Editing a minibinder against CcmA

The target is the cell shape determination protein CcmA from Bacteroidota.

Target sequence: MKKFTSLGNETAARNIIGQGTLINGDIELNGDFRIDGKLLGSILSSGRIVIGPSGTVEGNVKCQNADISGKYTGKLEADDLTSLKATAVFAGELFTIRLAIEVGANFNGKCQMKDASISANVENKQ

Starting minibinder: GEEEEEEEYEVVEEYEDAQEVVEAYNELKRRGIPAAAVYEPDKKKKGTFAIEVRRRYAPAAARVLAERRAR

The predicted pose of the binder on its target:
């Protein structure tokens, strides 16, 4: 009897860039995106971005959630959760609402939290 | 007993600022102490950033972070 666990990533599997692919440019999508190859440029997504262990992204990303197991360099803005998995290497600036950094992840840069008072941070009121 | 498989994490230190928890995380990593950093907002109050380690590392982690604060 084989136990049926979720296949993992089933909600993130619609747009997948496999290992060995290089994209130099900008990606805009409405939905989830997984990359196991290399992207030089930007991603604008309304969904979840998954950077696999072999994946590399250099540039700016704006998304709802980010799961990072590979290498990221640049500015990442997540409207909810950013999770750096054990193999992740992150360099740059992170803006997120929730944060999880697993044992082993490498984070080199700055982290600022997004919340309902983001304009208050700018004005320094309230 | 023999419940050595209870790999529970303990909160060693909490910070109000995201940059500080990241710096604490990086210091523990540099010292070879496995740690995680977590932030999840509480519905009722603003949460804090926590450094969590497996229980067996808690004394060492606390010492390292205390030394860091003393600088």
């Amino acid at each position: 009897m084989k136990k049926f666990t979720s296949l993992g990533n089933e909600t993130a599997a619609r747009n997948i860039i496999g290992q060995g692919t290089l994209i130099n440019g900008d990606i805009e999508l409405n939905g989830d995106f997984r990359i196991d190859g290399k992207l030089l440029g930007s991603i604008l997504s309304s969904g979840r971005i998954v950077i696999g262990p072999s994946g590399t992204v250099e540039g700016n990303v704006k998304c709802q959630n980010a799961d990072i197991s590979g290498k990221y360099t640049g500015k990442l803005e997540a409207d909810d959760l950013t999770s750096l998995k054990a193999t992740a290497v992150f360099a740059g600036e992170l803006f997120t609402i929730r944060l999880a950094i697993e044992v082993g992840a490498n984070f080199n840069g700055k982290c600022q939290m997004k919340d309902a008072s983001i304009s208050a941070n700018v004005e320094n009121k309230q | 007993g023999e419940e050595e498989e209870e790999e529970e994490y303990e909160v060693v230190e909490e910070y109000e600022d995201a940059q500080e928890v990241v710096e604490a995380y990086n210091e523990l990593k540099r010292r070879g102490i496995p740690a995680a950093a977590v932030y999840e907002p509480d519905k009722k109050k603003k949460g804090t950033f926590a450094i969590e380690v497996r229980r067996r590392y808690a004394p060492a982690a606390a010492r390292v972070l205390a030394e860091r604060r003393a600088r």

All structures and binding effects described here are computed predictions, and none has been measured.

What does A18F+V21T+Y25R+A37I do to the starting design? In the binder's first helix, Ala18 touches target Cys111 and Met113, Val21 has no steady contact, and Tyr25 lies against target Ile101 and Ala105 while hydrogen bonding to the backbone of Glu102 and Ala105. Ala37, in the binder's second strand, touches target Ile101 and pairs with its backbone.

The candidate ranks better and becomes the parent sequence, the basis for further edits. Phe18 nestles among target Leu99, Ile101, Phe107 and Cys111, Arg25 keeps the tyrosine's hydrogen bonds, and Ile37 keeps the alanine's contacts. Binder Asn26 and Lys29 lose their bonds to the target backbone. Fuller coverage of a hydrophobic patch probably outweighs that loss, though no edit is isolated.

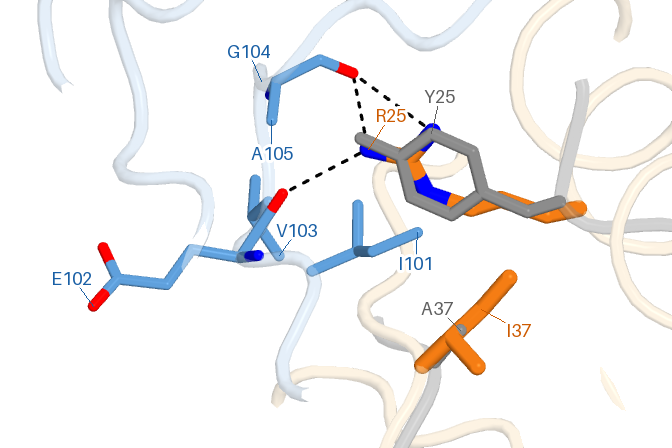
Y25R and A37I beside target Ile101 through Ala105, with old side chains gray, new ones orange and target residues blue. The close-ups each come from a single predicted structure, whose polar contacts are dashed; the text counts only contacts that most of the models share.

How does F18L+R25M+A35V+I37S fare? It replaces the binder's ring on the hydrophobic patch, its hydrogen-bonding arginine, its isoleucine against target Ile101, and loop residue Ala35, which grazes target Ile101 through Val103. Predicted binding is greatly reduced, and the binder cannot be placed reliably. Lost nonpolar bulk and lost hydrogen bond donors may both contribute.

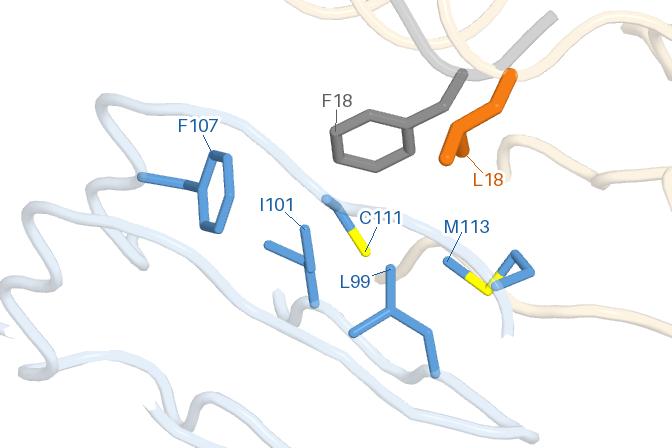
F18L overlaid on the parent's pose, near target Leu99, Ile101, Phe107 and Cys111.

What follows from E8R+Y9E+R25F+I37V? Binder Glu8 has no steady contact, Tyr9 rests on target Val103, Arg25 bonds to the target backbone, and Ile37 meets target Ile101. This is a poorer predicted binder. Neither Arg8 nor Glu9 holds onto the target, while Val37 preserves the strand contacts. Phe25 touches target Ile101 but cannot donate side-chain hydrogen bonds, a plausible cost even though binder Lys29 gains a bond to the backbone of target Ala105.

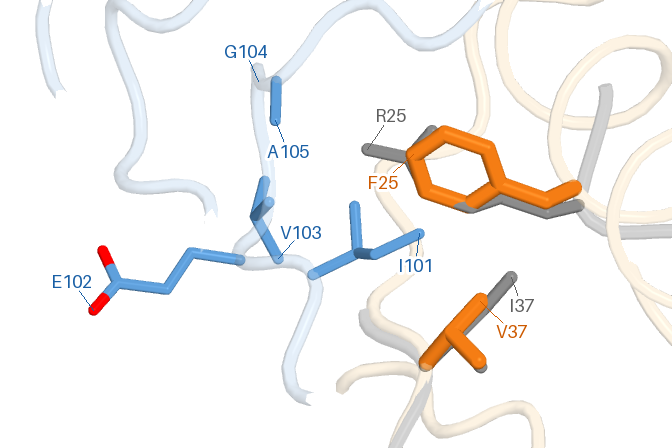
R25F and I37V beside target Ile101 through Ala105.

Where does F18V+Y39F+D42W rank? Binder Phe18 covers the hydrophobic patch, Tyr39 pairs with the backbone of target Leu99 and leans on Met113, and loop residue Asp42 has no steady partner. The candidate ranks far worse, with no dependable bound arrangement. Valine is probably too short to replace the ring and is less suited to a helix, although the other edits may share the blame.

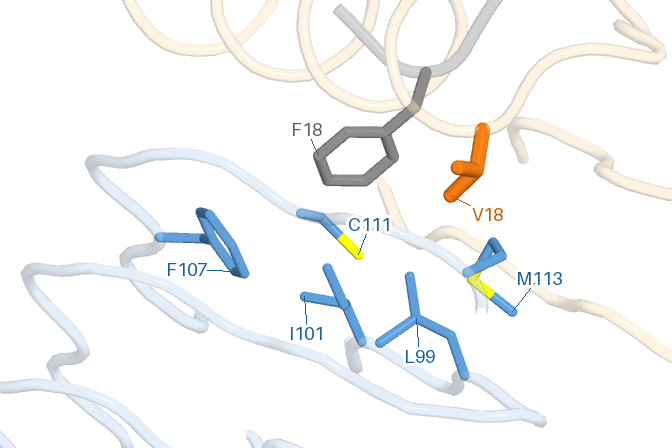
F18V near target Leu99, Ile101, Phe107, Cys111 and Met113.

What happens with F18A+I37S? Binder Phe18 and Ile37 both touch target Ile101, one from the helix and one from the strand. The pair is predicted to be very damaging, and the complex becomes uncertain. Serine can still form backbone hydrogen bonds, so the likelier cause is the loss of nonpolar surface at these positions.

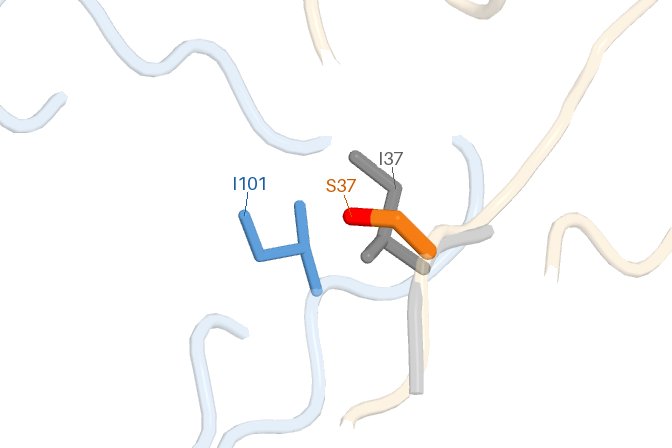
I37S superimposed on the parent's pose beside target Ile101.

How does Y9M+F18H+Q19I+A36R compare with the parent sequence? Binder Tyr9 contacts target Val103, Phe18 sits on the patch, Gln19 brushes target Cys111, and Ala36 lies against target Glu102. It is a much poorer predicted binder, with no trustworthy placement. Histidine keeps a ring but is smaller and more polar than phenylalanine, which may suit the greasy patch badly. Arginine might also crowd position 36 despite the opposite charge nearby.

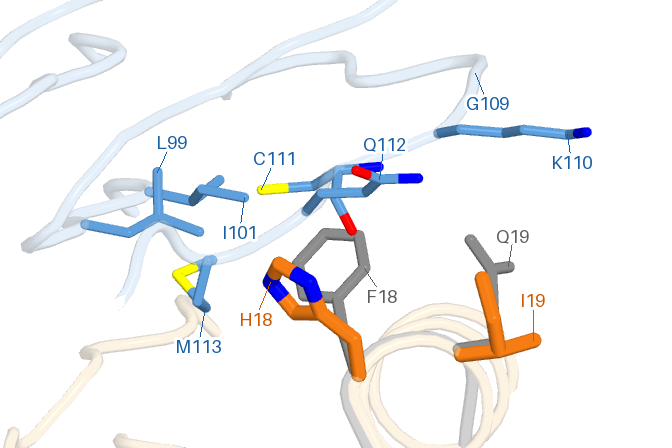
F18H and Q19I overlaid on the parent's pose, with target Leu99, Ile101 and Gly109 through Met113.

What is the effect of P34K+I37L? Pro34, in a binder loop, touches target Val103, and Ile37 pairs with target Ile101. Predicted binding is essentially unchanged, and the edits are not carried forward. Lys34 and Leu37 make the same contacts as their predecessors. Leucine offers similar hydrophobic bulk, and the carbon chain of lysine can presumably stand in for the proline ring.

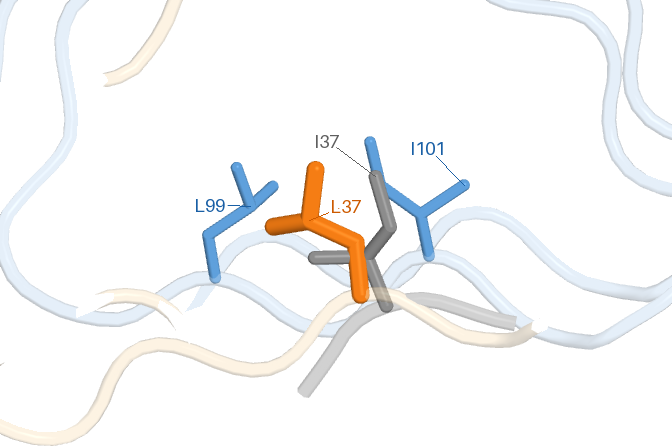
I37L beside target Leu99 and Ile101.

What comes of F18V+E40Q? Binder Phe18 spans the patch, while loop residue Glu40 only skims target Arg98. Predicted binding is sharply reduced, and no clear binding mode emerges. Since Glu40 makes so little contact, suspicion falls mainly on the missing ring, though removing a negative charge near an arginine could also matter.

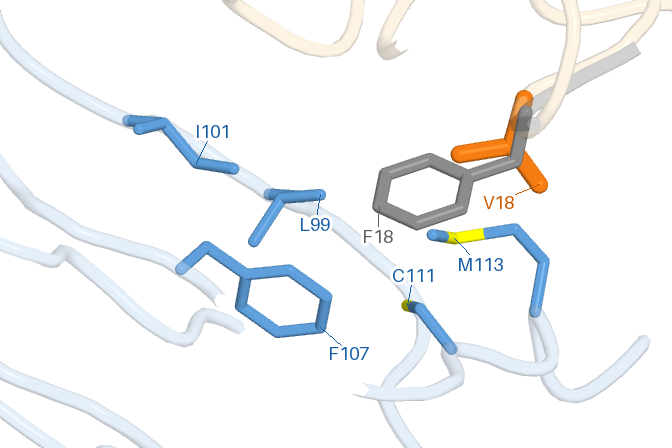
F18V placed on the parent's pose among target Leu99, Ile101, Phe107 and Cys111.

How does Y9M+K43P+K46P turn out? Tyr9, in the binder's first strand, rests on target Val103, and neither loop lysine has a steady target contact in the parent sequence. The edits are predicted to be advantageous, and all are carried forward. Met9 only grazes target Val103 and the prolines make no lasting contact, so the contacts do not explain the gain. The prolines may stiffen the loop that follows the binding strand.

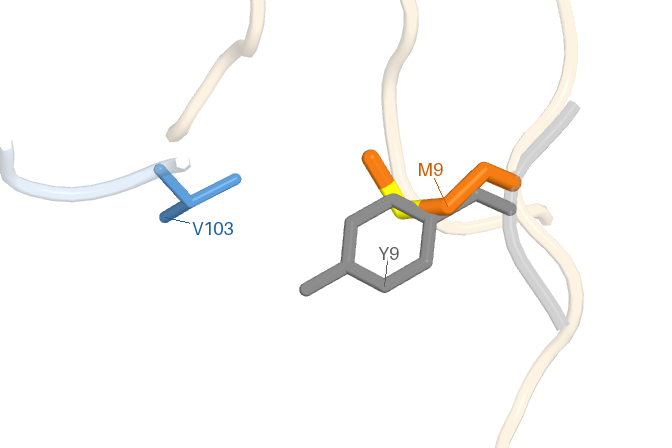
Y9M beside target Val103.

What does F18A+P34R+I37S+P46K do to this new parent sequence? Binder Phe18 and Ile37 flank target Ile101, Pro34 meets target Val103, and Pro46 has no steady partner. The candidate ranks far worse and lacks a reliable position on the target. It repeats the earlier F18A+I37S pair, so the same loss of hydrophobic contact is a likely cause.

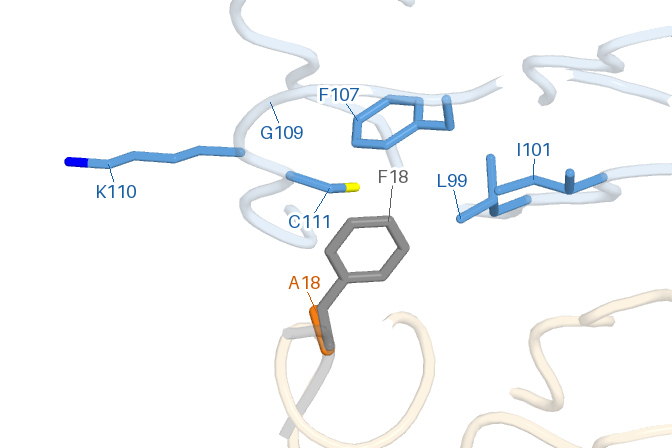
F18A overlaid on the parent's pose, near target Leu99, Ile101, Phe107 and Cys111.

And what of A36L+I37Y+E40D? Binder Ala36 touches target Glu102, Ile37 pairs with target Ile101, and Glu40 now lies against target Arg98 and forms a salt bridge with it. The combination is predicted to be highly damaging, leaving the bound structure unresolved. Larger side chains at 36 and 37 may obstruct strand pairing, and the shorter aspartate may reach the arginine less easily.

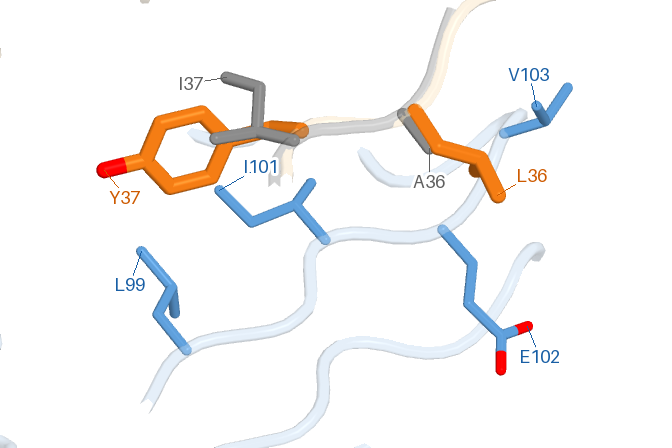
I37Y and A36L superimposed on the parent's pose, with target Leu99, Ile101, Glu102 and Val103.

How does F18A+P34V+A35P+A36L rank? Along with binder Phe18 on the patch, it changes the stretch from Pro34 to Ala36 that runs beside target Glu102 and Val103. It ranks far worse, with no convincing complex. Beyond the loss of the ring, proline at 35 could distort the entry to the strand and leucine at 36 could crowd it, but these effects cannot be separated.

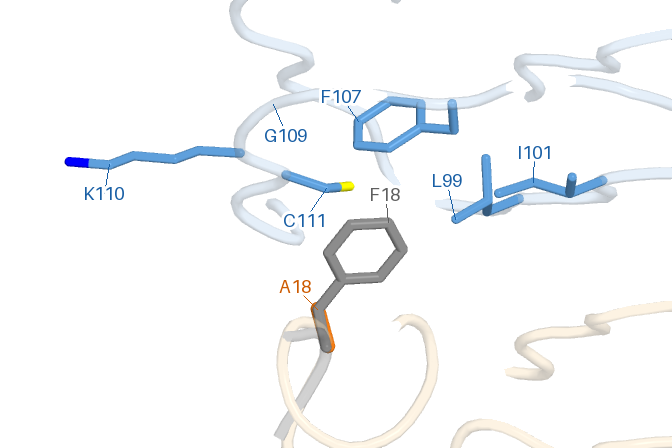
F18A set on the parent's pose, with target Leu99, Ile101, Phe107 and Gly109 through Cys111.

What does P34V+A36V bring? Binder Pro34 contacts target Val103, and Ala36 contacts target Glu102. The result is a much poorer predicted binder that cannot be positioned with confidence, even with Phe18 intact. Position 34 accepts lysine in an earlier candidate, which hints that extra bulk at 36 is the problem, although a branched valine at 34 may have its own cost.

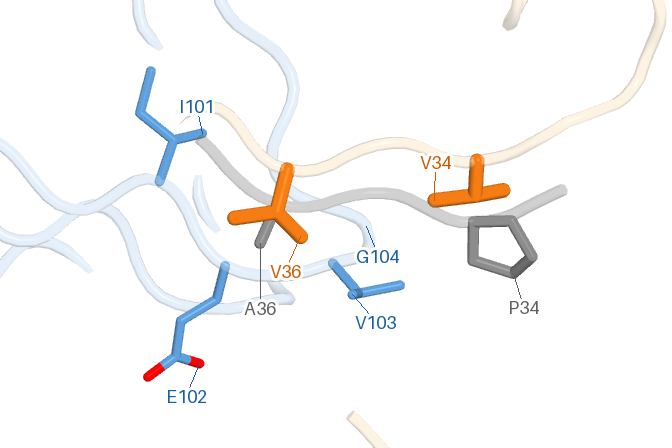
A36V and P34V beside target Ile101 through Gly104.

What changes with F18L+F49V? Binder Phe18 touches target Leu99, Ile101, Phe107 and Cys111, and Phe49, in the binder's third strand, rests on target Met113. Predicted binding is reduced. Leu18 reaches target Leu99, Cys111 and Met113 but misses Ile101 and Phe107, and Val49 has no steady contact.

Elsewhere, binder Gln19, Val22 and Arg25 pick up contacts with target Cys111, Phe107 and Ile101 respectively, while binder Pro34 and Tyr39 lose target Val103 and Met113. The smaller side chains appear to support a shifted, less favorable fit.

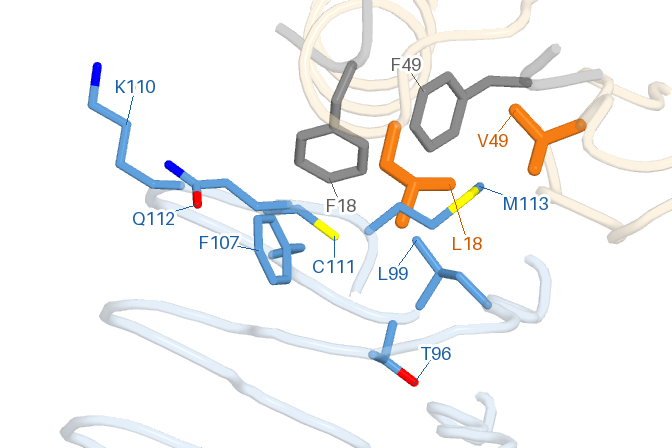
F18L and F49V near target Leu99, Phe107, Cys111 and Met113.

How does V22M+P59R fare? Binder Val22 lightly touches target Phe107, and Pro59, in the binder's second helix, has no steady contact. Predicted binding is improved, and this candidate becomes the parent sequence. Met22 brushes target Ile101 and Phe107, while Arg59 finds no regular partner. Such light contacts explain little. Methionine may fill space at the rim of the patch, or removing proline may steady the helix.

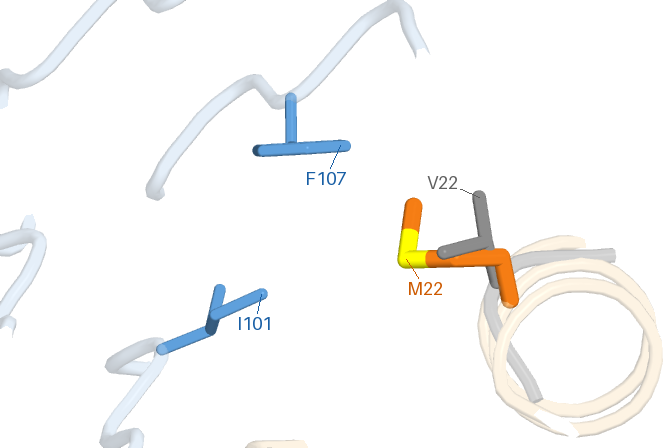
V22M beside target Ile101 and Phe107.

What happens when F18A+R25Y+I37A+P43K restores four starting residues? Binder Phe18 covers the patch, Arg25 bonds to the backbone of target Glu102 and Ala105, Ile37 meets target Ile101, and Pro43 has no steady contact. The candidate ranks far worse. Ala18 touches only target Cys111. Tyr25 and Ala37 keep the hydrogen bonds and, with Met22, touch target Ile101, while binder Asn26 and Lys29 regain bonds to the target backbone. This suggests that the added hydrogen bonds cannot make up for lost hydrophobic bulk.

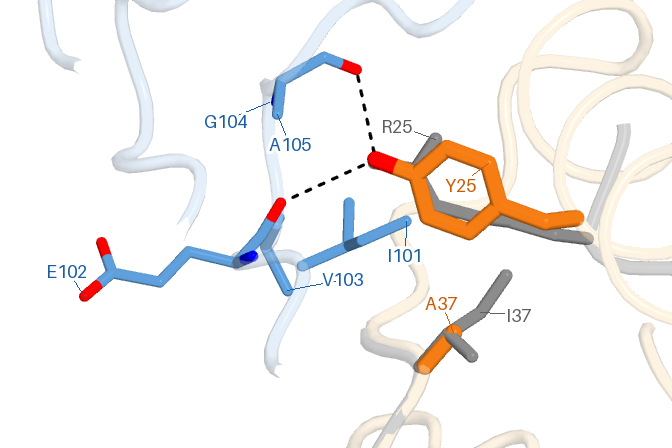
R25Y and I37A beside target Ile101 through Ala105.

Where does R25I+Y39L leave the design? Binder Arg25 bonds to the target loop, and Tyr39 pairs with target Leu99 while leaning on Met113. Predicted binding is greatly reduced, and the binder's placement is uncertain. Isoleucine cannot supply the arginine's side-chain hydrogen bonds, and leucine may cover the methionine less well than a ring does. Either could be responsible.

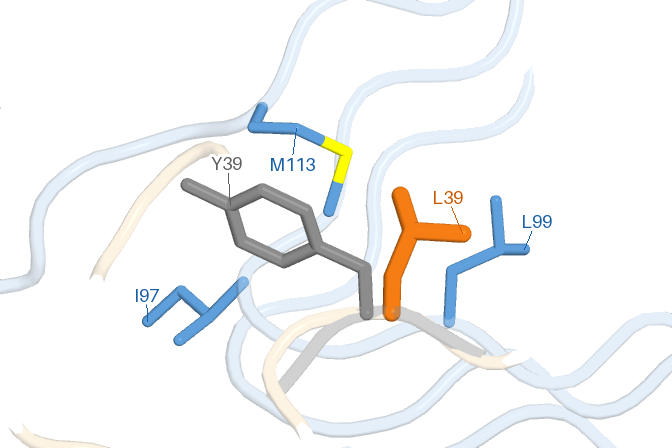
Y39L overlaid on the parent's pose, near target Ile97, Leu99 and Met113.

What is the effect of E6L+I33V? Binder Glu6 and Ile33 are loop residues without steady target contacts. The edits are predicted to be tolerated, ranking about level with the parent sequence, which is kept. Neither new side chain engages the target, which probably explains why so little changes.

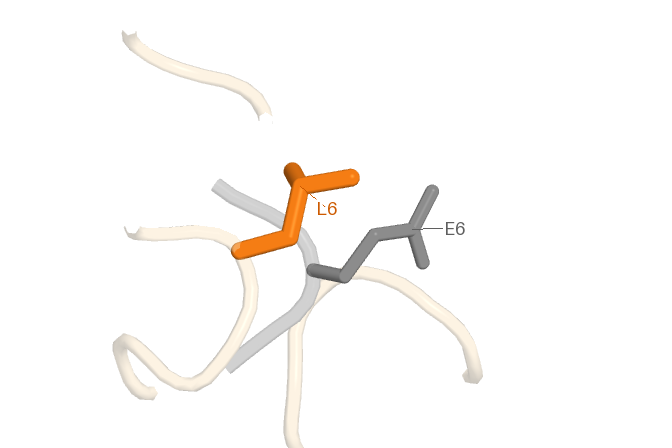
E6L, with no target residue close enough to be drawn.

Which design is best overall? It is the one carrying Y9M+A18F+V21T+V22M+Y25R+A37I+K43P+K46P+P59R, a far better predicted binder than the start, with a confidently modelled interface.

Final sequence: GEEEEEEEMEVVEEYEDFQETMEARNELKRRGIPAAIVYEPDPKKPGTFAIEVRRRYARAAARVLAERRAR

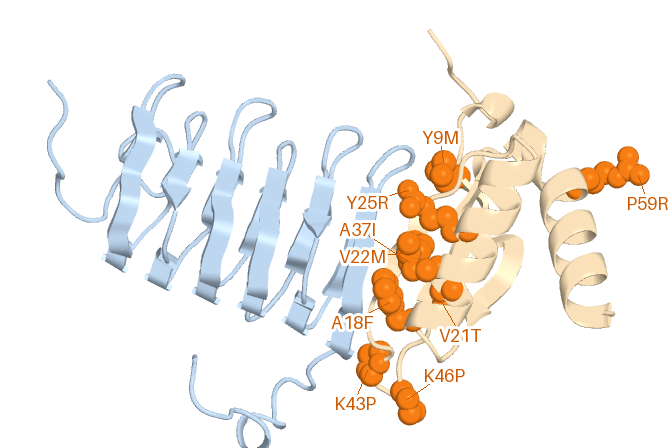
The whole final complex, with the target pale blue, the binder pale orange and side chains that differ from the start as orange spheres.

What does this target want from a binder? The predictions favor a large, nonpolar aromatic side chain at binder position 18, where phenylalanine covers target Leu99, Ile101, Phe107 and Cys111. Every candidate that replaces it with alanine, valine, leucine or histidine ranks worse, though always alongside other edits. At position 25 they favor a long hydrogen bond donor, such as arginine, that reaches the backbone of target Glu102 and Ala105.

They also favor a binder strand that pairs with target Ile101 and Leu99 through positions 37 and 39, with isoleucine or leucine at 37 and a small alanine at 36. Around it, the rings of binder Tyr39 and Phe49 cover target Met113, Pro34 meets target Val103, and Glu40 and Pro41 lie against target Arg98. Methionines at 9 and 22, prolines at 43 and 46, and arginine at 59 accompany predicted gains, but their separate roles are unknown.

Judging from edits made in combination, the changes to avoid are shrinking the aromatic residues at 18, 39 and 49, making 25 nonpolar, enlarging 36, and putting serine or tyrosine at 37.